# Designing a minibinder against a TetR/AcrR family regulator

The target is a TetR/AcrR family transcriptional regulator C-terminal domain-containing protein from Actinomycetes.

Target sequence: MAGARPPNTPTLARIPEYGLRALEDSGLSLPQAATVIYTAVHYTFGHVIEEQDSADAQLTKEFERAYPTVARTMTEGRRAGLTATDVFDAGLSLIIGKQ

Starting binder: MRRRRRRRIRATLAKQRKTLRRYERAAERIRNPRRRRRLEEFLRELEEFLDELEEDIDDDDDEDDLYEFALMNSYLSIARGALVKPRRRRRRRR

The two are predicted to dock like this:
Amino acid sequence: MAGARPPNTPTLARIPEYGLRALEDSGLSLPQAATVIYTAVHYTFGHVIEEQDSADAQLTKEFERAYPTVARTMTEGRRAGLTATDVFDAGLSLIIGKQ
Amino acid sequence: MRRRRRRRIRATLAKQRKTLRRYERAAERIRNPRRRRRLEEFLRELEEFLDELEEDIDDDDDEDDLYEFALMNSYLSIARGALVKPRRRRRRRR
């Protein structure tokens, strides 16, 4: 895909190797540790692409009428002061589990 | 625009390094030697990743920088998860 490079080169296995070791010794099975790490990696990639592809999109009246719940989540997020980073961190917490 | 963005990136890298140092100190308190060593090795690799990100600020590849920056946060969150002692009942017998 032009414009974005997925993280699938062999050099990107180095950090996950050590992360997998640490998670396993903290009590996860290897399948569980892999799910955490690679889901987080794929989530990170998707989040960055979505953030880069969404220009300064503005809510139109047409959009609000067609998709009122989506529009409301956008409006409520701005009122609460949620940044894209805040949403990303919340998603990571779901993937990794409770602190 | 580019100047403001670079300043934000530098601030986040500094915060990430501060977090990494905090996790390094927490790892030193882990009693199990193998768990401690594995976590310290992971944190060392994350520090190397941070060093590479800091060098990449000067090269200004916007897309790679943003992804790797977010990825560093993800790896720090994973390290925090590994630092939390197992909540599985290990020391409760009797």

All structures and binding changes here are computed predictions, not laboratory measurements.

## Design 1: threonine in place of Arg80

Arg80, in the binder's third helix, has no lasting contact with the target. With threonine here, does the binder bind more or less avidly?

Result: Far less avidly, the prediction says, and the binder cannot be placed reliably. The contacts do not explain why. The starting binder remains the working design.

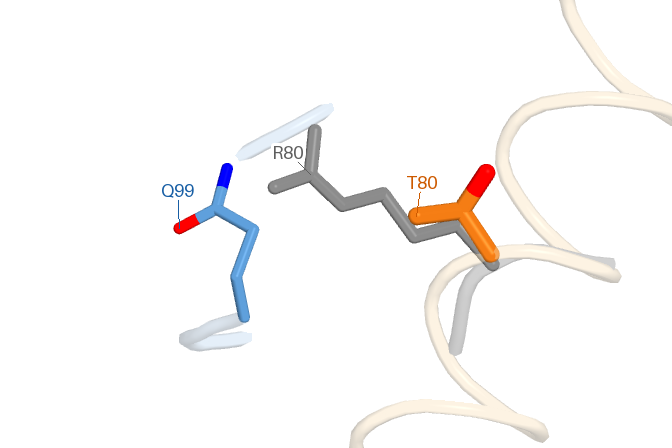
Threonine (orange) in place of Arg80 (gray), overlaid on the earlier pose, with target Gln99 (blue). Throughout, dashed lines are the polar contacts of just the one model drawn; the text follows the consensus of the predictions, so the two can differ.

## Design 2: leucine in place of Ala82, alanine in place of Pro86

Late in helix 3, the binder's Ala82 rests on target Ala22, and its Pro86 on target Ser26. Do leucine and alanine, respectively, reduce affinity?

Result: Yes, predicted affinity decreases. Leu82 adds target Leu23, but Ala86 leaves the target, and binder Glu41 loses its salt bridge to target Arg21. Either mutation could be responsible, and neither is kept.

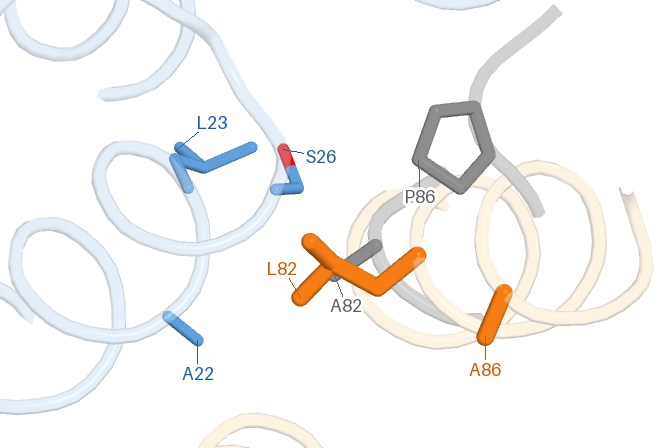
Leucine and alanine in place of Ala82 and Pro86, with target Ala22, Leu23 and Ser26.

## Design 3: asparagine in place of Phe42 and Ala70

Binder Phe42, in helix 2, covers target Tyr18, Gly19 and Ala22, while binder Ala70, in helix 3, meets target Phe88. With asparagine at both, is binding tightened or loosened?

Result: Greatly loosened, as modelled, with no dependable bound arrangement. Polar amides probably suit these nonpolar contacts poorly, though their effects cannot be separated. Both are dropped.

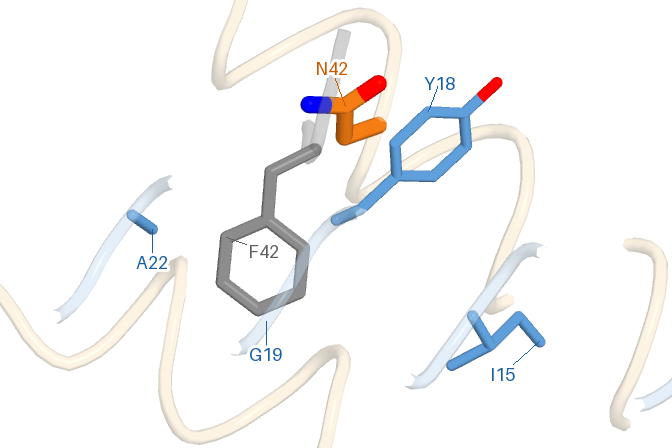
Asparagine in place of Phe42, with target Ile15, Tyr18, Gly19 and Ala22.

## Design 4: glutamine in place of Glu45, isoleucine in place of Ala82

In helix 2, binder Glu45 forms a salt bridge with target Arg14 and lies against target Tyr18. Binder Ala82 touches target Ala22. What do glutamine and isoleucine do to affinity?

Result: Nothing meaningful; predicted affinity holds steady. Gln45 hydrogen-bonds to target Arg14, perhaps standing in for the salt bridge, and Ile82 adds target Leu23. The working design stands.

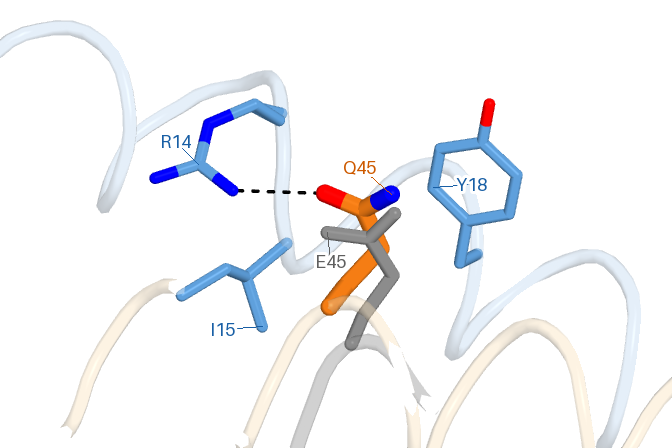
Glutamine in place of Glu45, with target Arg14, Ile15 and Tyr18.

## Design 5: tyrosine in place of Ala70, arginine in place of Lys85

On helix 3, binder Ala70 reaches only target Phe88, and binder Lys85 has no regular partner. After mutation to tyrosine and arginine, how well does the binder bind?

Result: Better than before, by prediction. Tyr70 spans target His47, Val48, Glu51 and Phe88 and hydrogen-bonds to that glutamate, while binder Arg85 only grazes target Ser26. A ring filling space that alanine leaves open is a plausible reason, although neither mutation is tested alone. Both enter the working design.

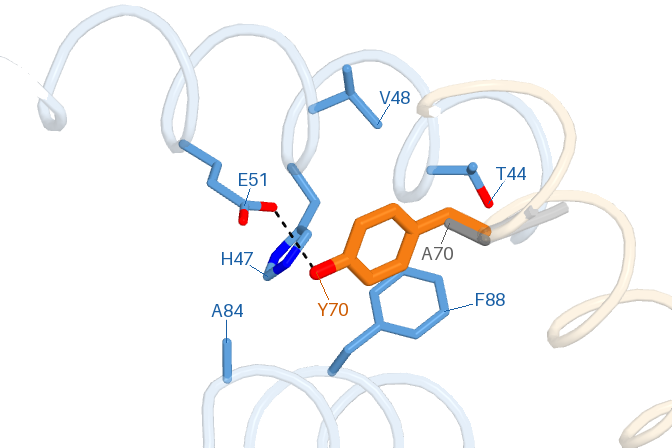
Tyrosine in place of Ala70, with target His47, Val48, Glu51 and Phe88.

## Design 6: histidine in place of Arg80

Binder Arg80 now hydrogen-bonds to the backbone of target Gln99. How would you summarise the consequence of histidine here?

Result: Essentially unaltered predicted binding. The shorter His80 makes no lasting contact, suggesting that the hydrogen bond contributes little. Arginine stays.

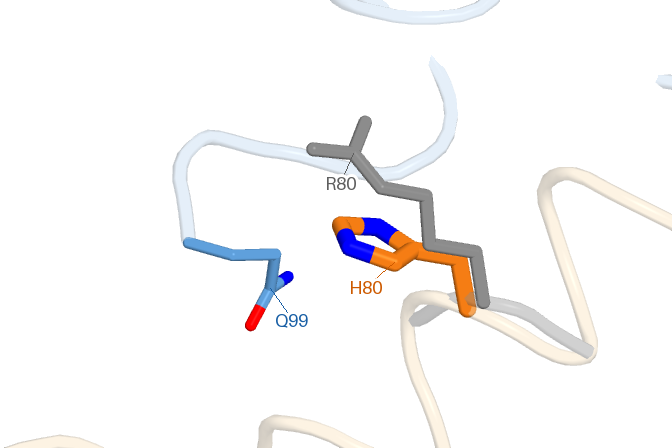
Histidine in place of Arg80, with target Gln99.

## Design 7: aspartate in place of Glu48, glutamine in place of Ala82

Binder Glu48, in helix 2, forms a salt bridge with target Arg14, and binder Ala82 sits against target Ala22. With aspartate and glutamine, is binding more or less avid?

Result: Less avid, as computed. Asp48 scarcely reaches target Arg14. Binder Gln82 trades target Ala22 for target Leu23 and a hydrogen bond to target Ser26, and binder Phe42 also loses that alanine. The shortened acid or the disturbed packing could account for the decline. Neither mutation is kept.

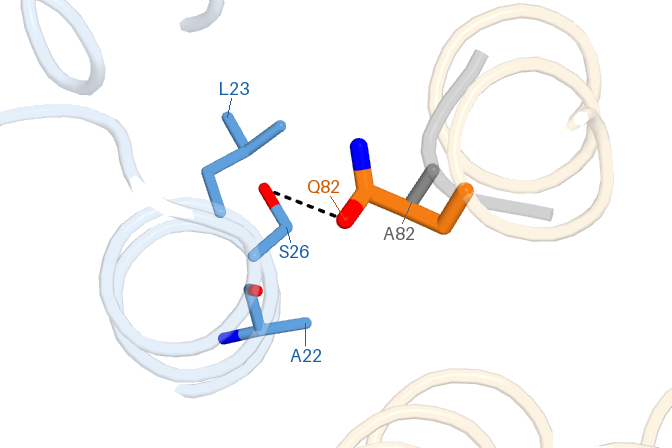
Glutamine in place of Ala82, with target Ala22, Leu23 and Ser26.

## Design 8: glycine in place of Glu63

Early in helix 3, binder Glu63 just brushes target Ala2 and Gln52. Does glycine reduce affinity?

Result: No, predicted affinity seems steady. Gly63 has no consistent contact, but there is probably little to lose at this edge. The working design keeps glutamate.

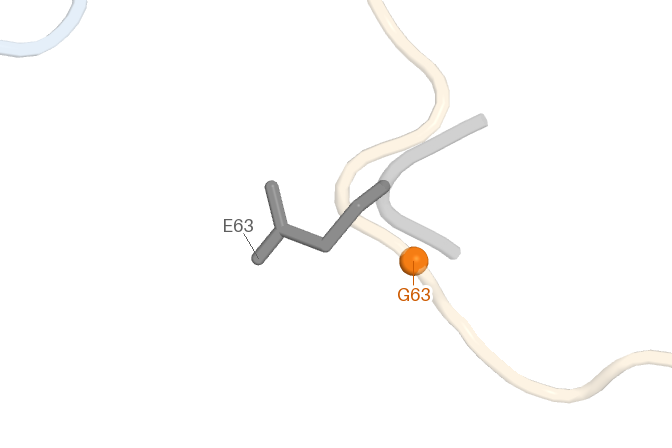
Glycine in place of Glu63, with the earlier binder overlaid on the new pose and no target residue near enough to draw.

## Design 9: leucine in place of Tyr67

Binder Tyr67, in helix 3, presses against target Thr44, Phe45 and Val48. With leucine, is binding tightened or loosened?

Result: Tightened, by the look of the prediction. Leu67 retains target Phe45 and Val48, and binder Leu46 gains contact with target Ile15. This greasy patch may prefer a side chain without a polar hydroxyl. Leucine joins the working design.

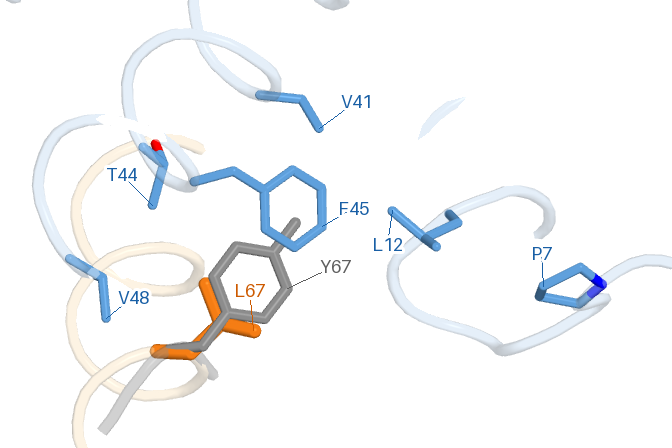
Leucine in place of Tyr67, with target Thr44, Phe45 and Val48.

## Design 10: aspartate in place of Arg38, histidine in place of Tyr75

In helix 2, binder Arg38 forms a salt bridge with target Asp25 and touches target Ala22 and the like-charged Arg21. In helix 3, binder Tyr75 nestles among target Thr11, Ile15, Pro16 and Val41, hydrogen-bonding to the threonine's backbone. What do aspartate and histidine do to affinity?

Result: They lower predicted affinity. Asp38 puts a negative charge beside target Asp25, and binder His75 keeps only target Ile15. Repulsion and lost packing may both contribute. Both mutations are discarded.

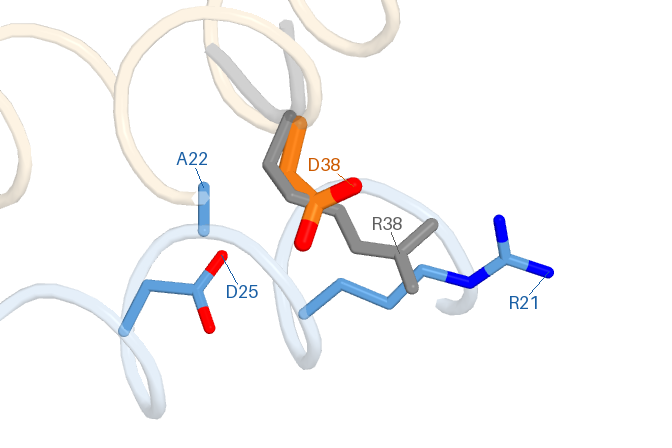
Aspartate in place of Arg38, with target Arg21, Ala22 and Asp25.

## Design 11: serine in place of Phe42, glutamine in place of Leu66

Binder Phe42 lies across target Tyr18, Gly19 and Ala22, and binder Leu66, in helix 3, meets target Val48 and Gln52. After mutation to serine and glutamine, how well does the binder bind?

Result: Far less well, by prediction, and no convincing complex emerges. Losing hydrophobic packing is the likely cause, but again Phe42 does not change alone. The working design stands.

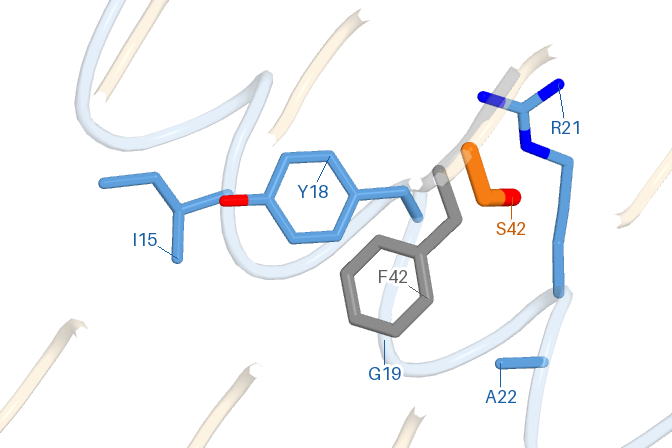
Serine in place of Phe42, with target Tyr18, Gly19 and Ala22.

## Design 12: aspartate in place of Ser74

Midway along helix 3, binder Ser74 hydrogen-bonds to target Thr44 and touches target Leu92. What, in brief, is the consequence of aspartate?

Result: Reduced predicted binding. Asp74 preserves the hydrogen bond and touches target Ala40 instead of Leu92. Burying a charge in these largely nonpolar surroundings is probably costly, so serine stays.

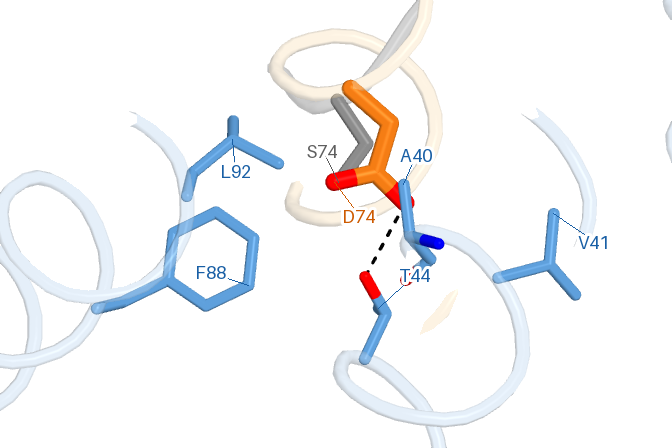
Aspartate in place of Ser74, with target Ala40, Thr44 and Leu92.

## Design 13: aspartate in place of Glu41

Binder Glu41, in helix 2, leans on target Tyr18. Would you expect the aspartate variant to bind more or less avidly?

Result: About equally avidly, as modelled. Asp41 still reaches that tyrosine, so the extra length seems unimportant. The mutation is not carried forward.

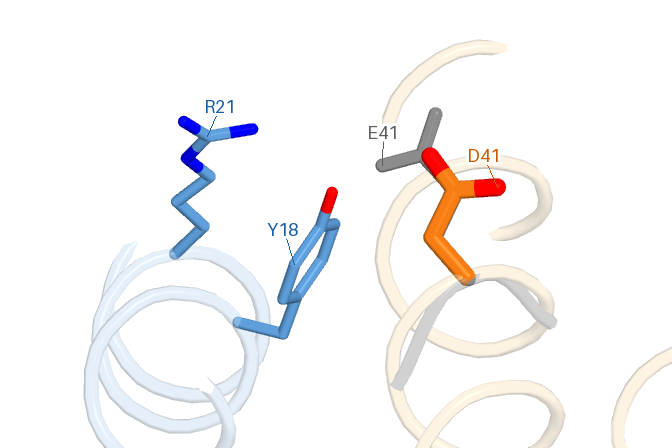
Aspartate in place of Glu41, with target Tyr18 and Arg21.

## Design 14: isoleucine in place of Leu67, asparagine in place of Leu71

Binder Leu67 contacts target Phe45 and Val48. One turn along, binder Leu71 contacts target Val41 and Thr44. Do isoleucine and asparagine reduce affinity?

Result: Yes, predicted affinity falls sharply. Ile67 keeps the same partners, while Asn71 exchanges target Val41 for target Thr11. A buried amide is a likely liability, though isoleucine's branching could also matter. Neither is kept.

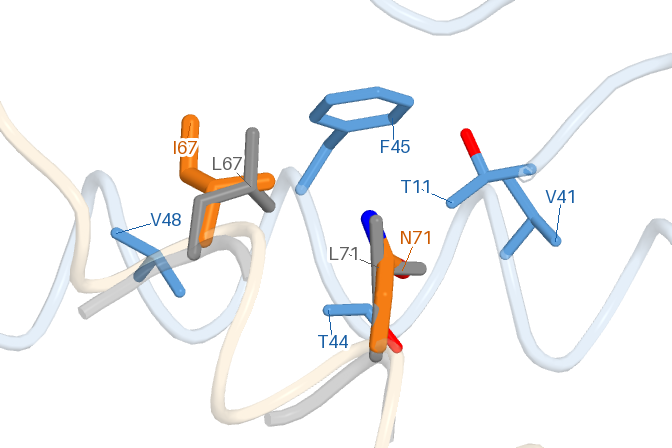
Isoleucine and asparagine in place of Leu67 and Leu71, with target Thr11, Val41, Thr44, Phe45 and Val48.

## Design 15: tryptophan in place of Arg35, tyrosine in place of Arg85

Binder Arg35, in helix 2, skims target Asp25 and Ser26, and binder Arg85 grazes the same serine. With tryptophan and tyrosine, is binding tightened or loosened?

Result: Seemingly neither, in the prediction. Trp35 settles on target Asp25 and Ser26. Binder Tyr85 reaches target Leu23 and Leu28 and hydrogen-bonds to the backbone of target Ile96. The added contacts bring no evident gain, and both arginines stay.

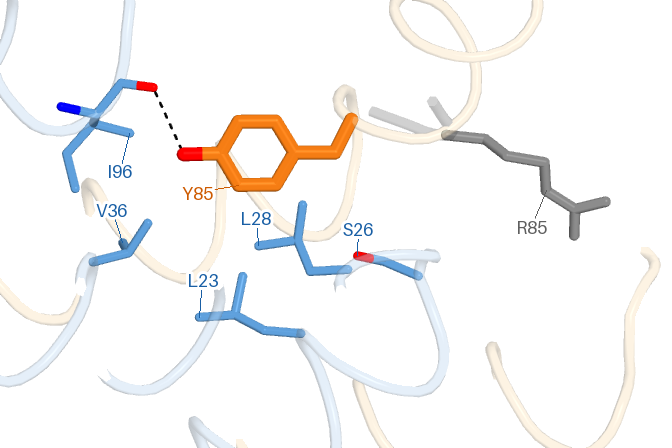
Tyrosine in place of Arg85, with the earlier binder overlaid on the new pose, near target Leu23, Leu28 and Ile96.

## Design 16: alanine in place of Ser77, phenylalanine in place of Arg80

In helix 3, binder Ser77 lightly touches target Leu92, Ile96 and Gln99, and binder Arg80 hydrogen-bonds to that glutamine. What do alanine and phenylalanine do to affinity?

Result: They lower predicted affinity greatly, leaving the binder's placement uncertain. These modest contacts do not explain so large a loss, especially as histidine is tolerated at position 80. Both mutations are dropped.

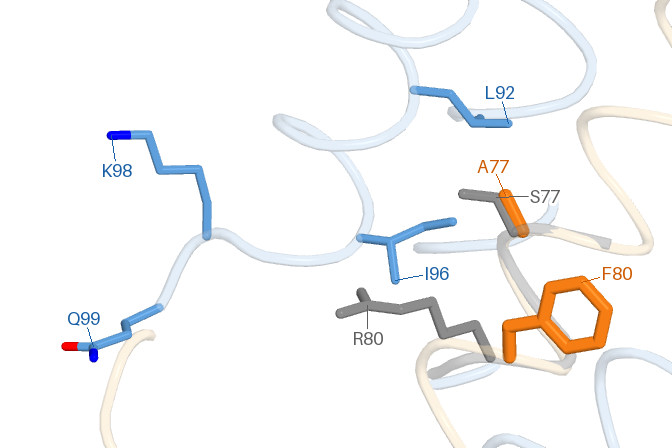
Alanine and phenylalanine in place of Ser77 and Arg80, with target Leu92, Ile96 and Gln99.

## Design 17: phenylalanine in place of Leu67, lysine in place of Arg85

Binder Leu67 rests on target Phe45 and Val48, while binder Arg85 hardly reaches target Ser26. After mutation to phenylalanine and lysine, how well does the binder bind?

Result: About as well as before, by prediction. Phe67 adds target Thr44, and binder Lys85 remains marginal. A ring apparently fits at position 67, supporting the idea that tyrosine's drawback is its hydroxyl. The working design is unchanged.

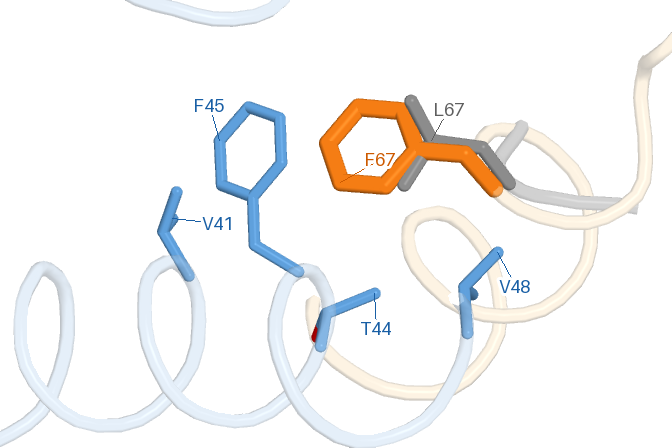
Phenylalanine in place of Leu67, with target Thr44, Phe45 and Val48.

## Design 18: tryptophan in place of Phe49, methionine in place of Ala82

Binder Phe49, in helix 2, covers target Thr11 and Ile15, and binder Ala82 meets target Ala22. How would you sum up the effect of tryptophan and methionine?

Result: Little change in computed binding. Trp49 keeps the same partners. Met82 adds target Leu23 and Ser26, but binder Leu39 and Phe42 lose target Ala22, so gains and losses may cancel. Neither mutation is adopted.

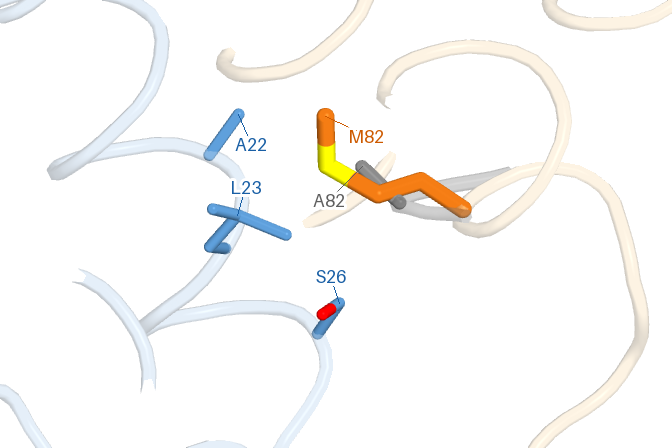
Methionine in place of Ala82, with target Ala22, Leu23 and Ser26.

## Design 19: leucine in place of Gly81, methionine in place of Pro86

Late in helix 3, binder Gly81 has no stable contact, and Pro86 only brushes target Ser26. With leucine and methionine, is binding more or less avid?

Result: More avid, as predicted. Leu81 bridges target Leu23 and Ile96, and binder Met86 covers target Ala22, Asp25 and Ser26. Binder Arg35 and Arg85 gain hydrogen bonds to the target's backbone. Added packing may help, as may replacing two poor helix formers, though the individual contributions are unknown. Both mutations are kept.

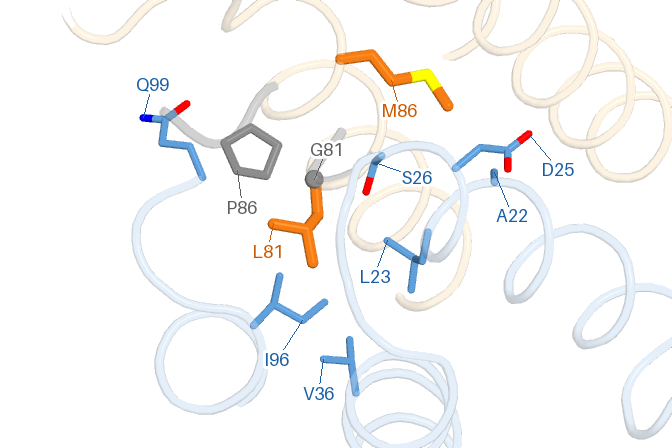
Leucine and methionine in place of Gly81 and Pro86, with the earlier binder overlaid on the new pose, near target Ala22, Leu23, Ser26 and Ile96.

## What the predictions favor

Design 19 is the best overall, with far better predicted binding than the start. It carries Leu67, Tyr70, Leu81, Arg85 and Met86.

Final binder: MRRRRRRRIRATLAKQRKTLRRYERAAERIRNPRRRRRLEEFLRELEEFLDELEEDIDDDDDEDDLLEFYLMNSYLSIARLALVRMRRRRRRRR

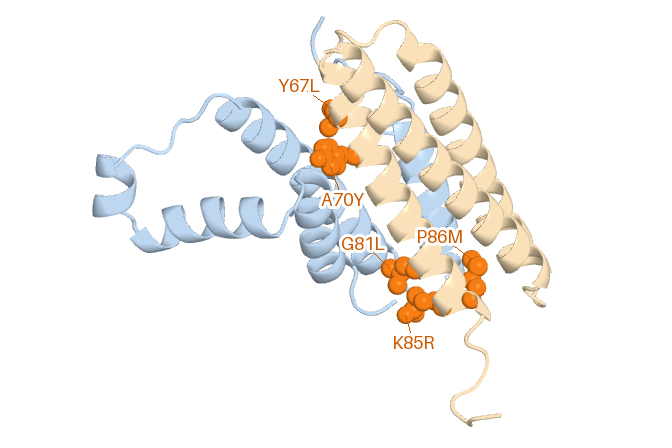
The final complex, with the target pale blue, the binder pale orange and the side chains that differ from the start as orange spheres.

The predictions favor a hydrophobic face built from two binder helices. Helix 2 places Phe42 against target Tyr18 and Ala22, and its Phe49 against target Ile15. Complementary charges run alongside: binder Arg38 for target Asp25, and binder Glu45 and Glu48 for target Arg14.

On helix 3, they favor leucine or phenylalanine at 67, leucines at 66 and 71, tyrosines that both pack and hydrogen-bond at 70 and 75, a small neutral hydrogen-bonding residue at 74, and nonpolar helix formers at 81 and 86. Many of these preferences rest on paired mutations.

They offer no evident reward for enlarging binder Ala82. They argue against polar replacements at 42, 66 and 71, negative charge at 38 or 74, threonine at 80, and alanine at 77 combined with phenylalanine at 80.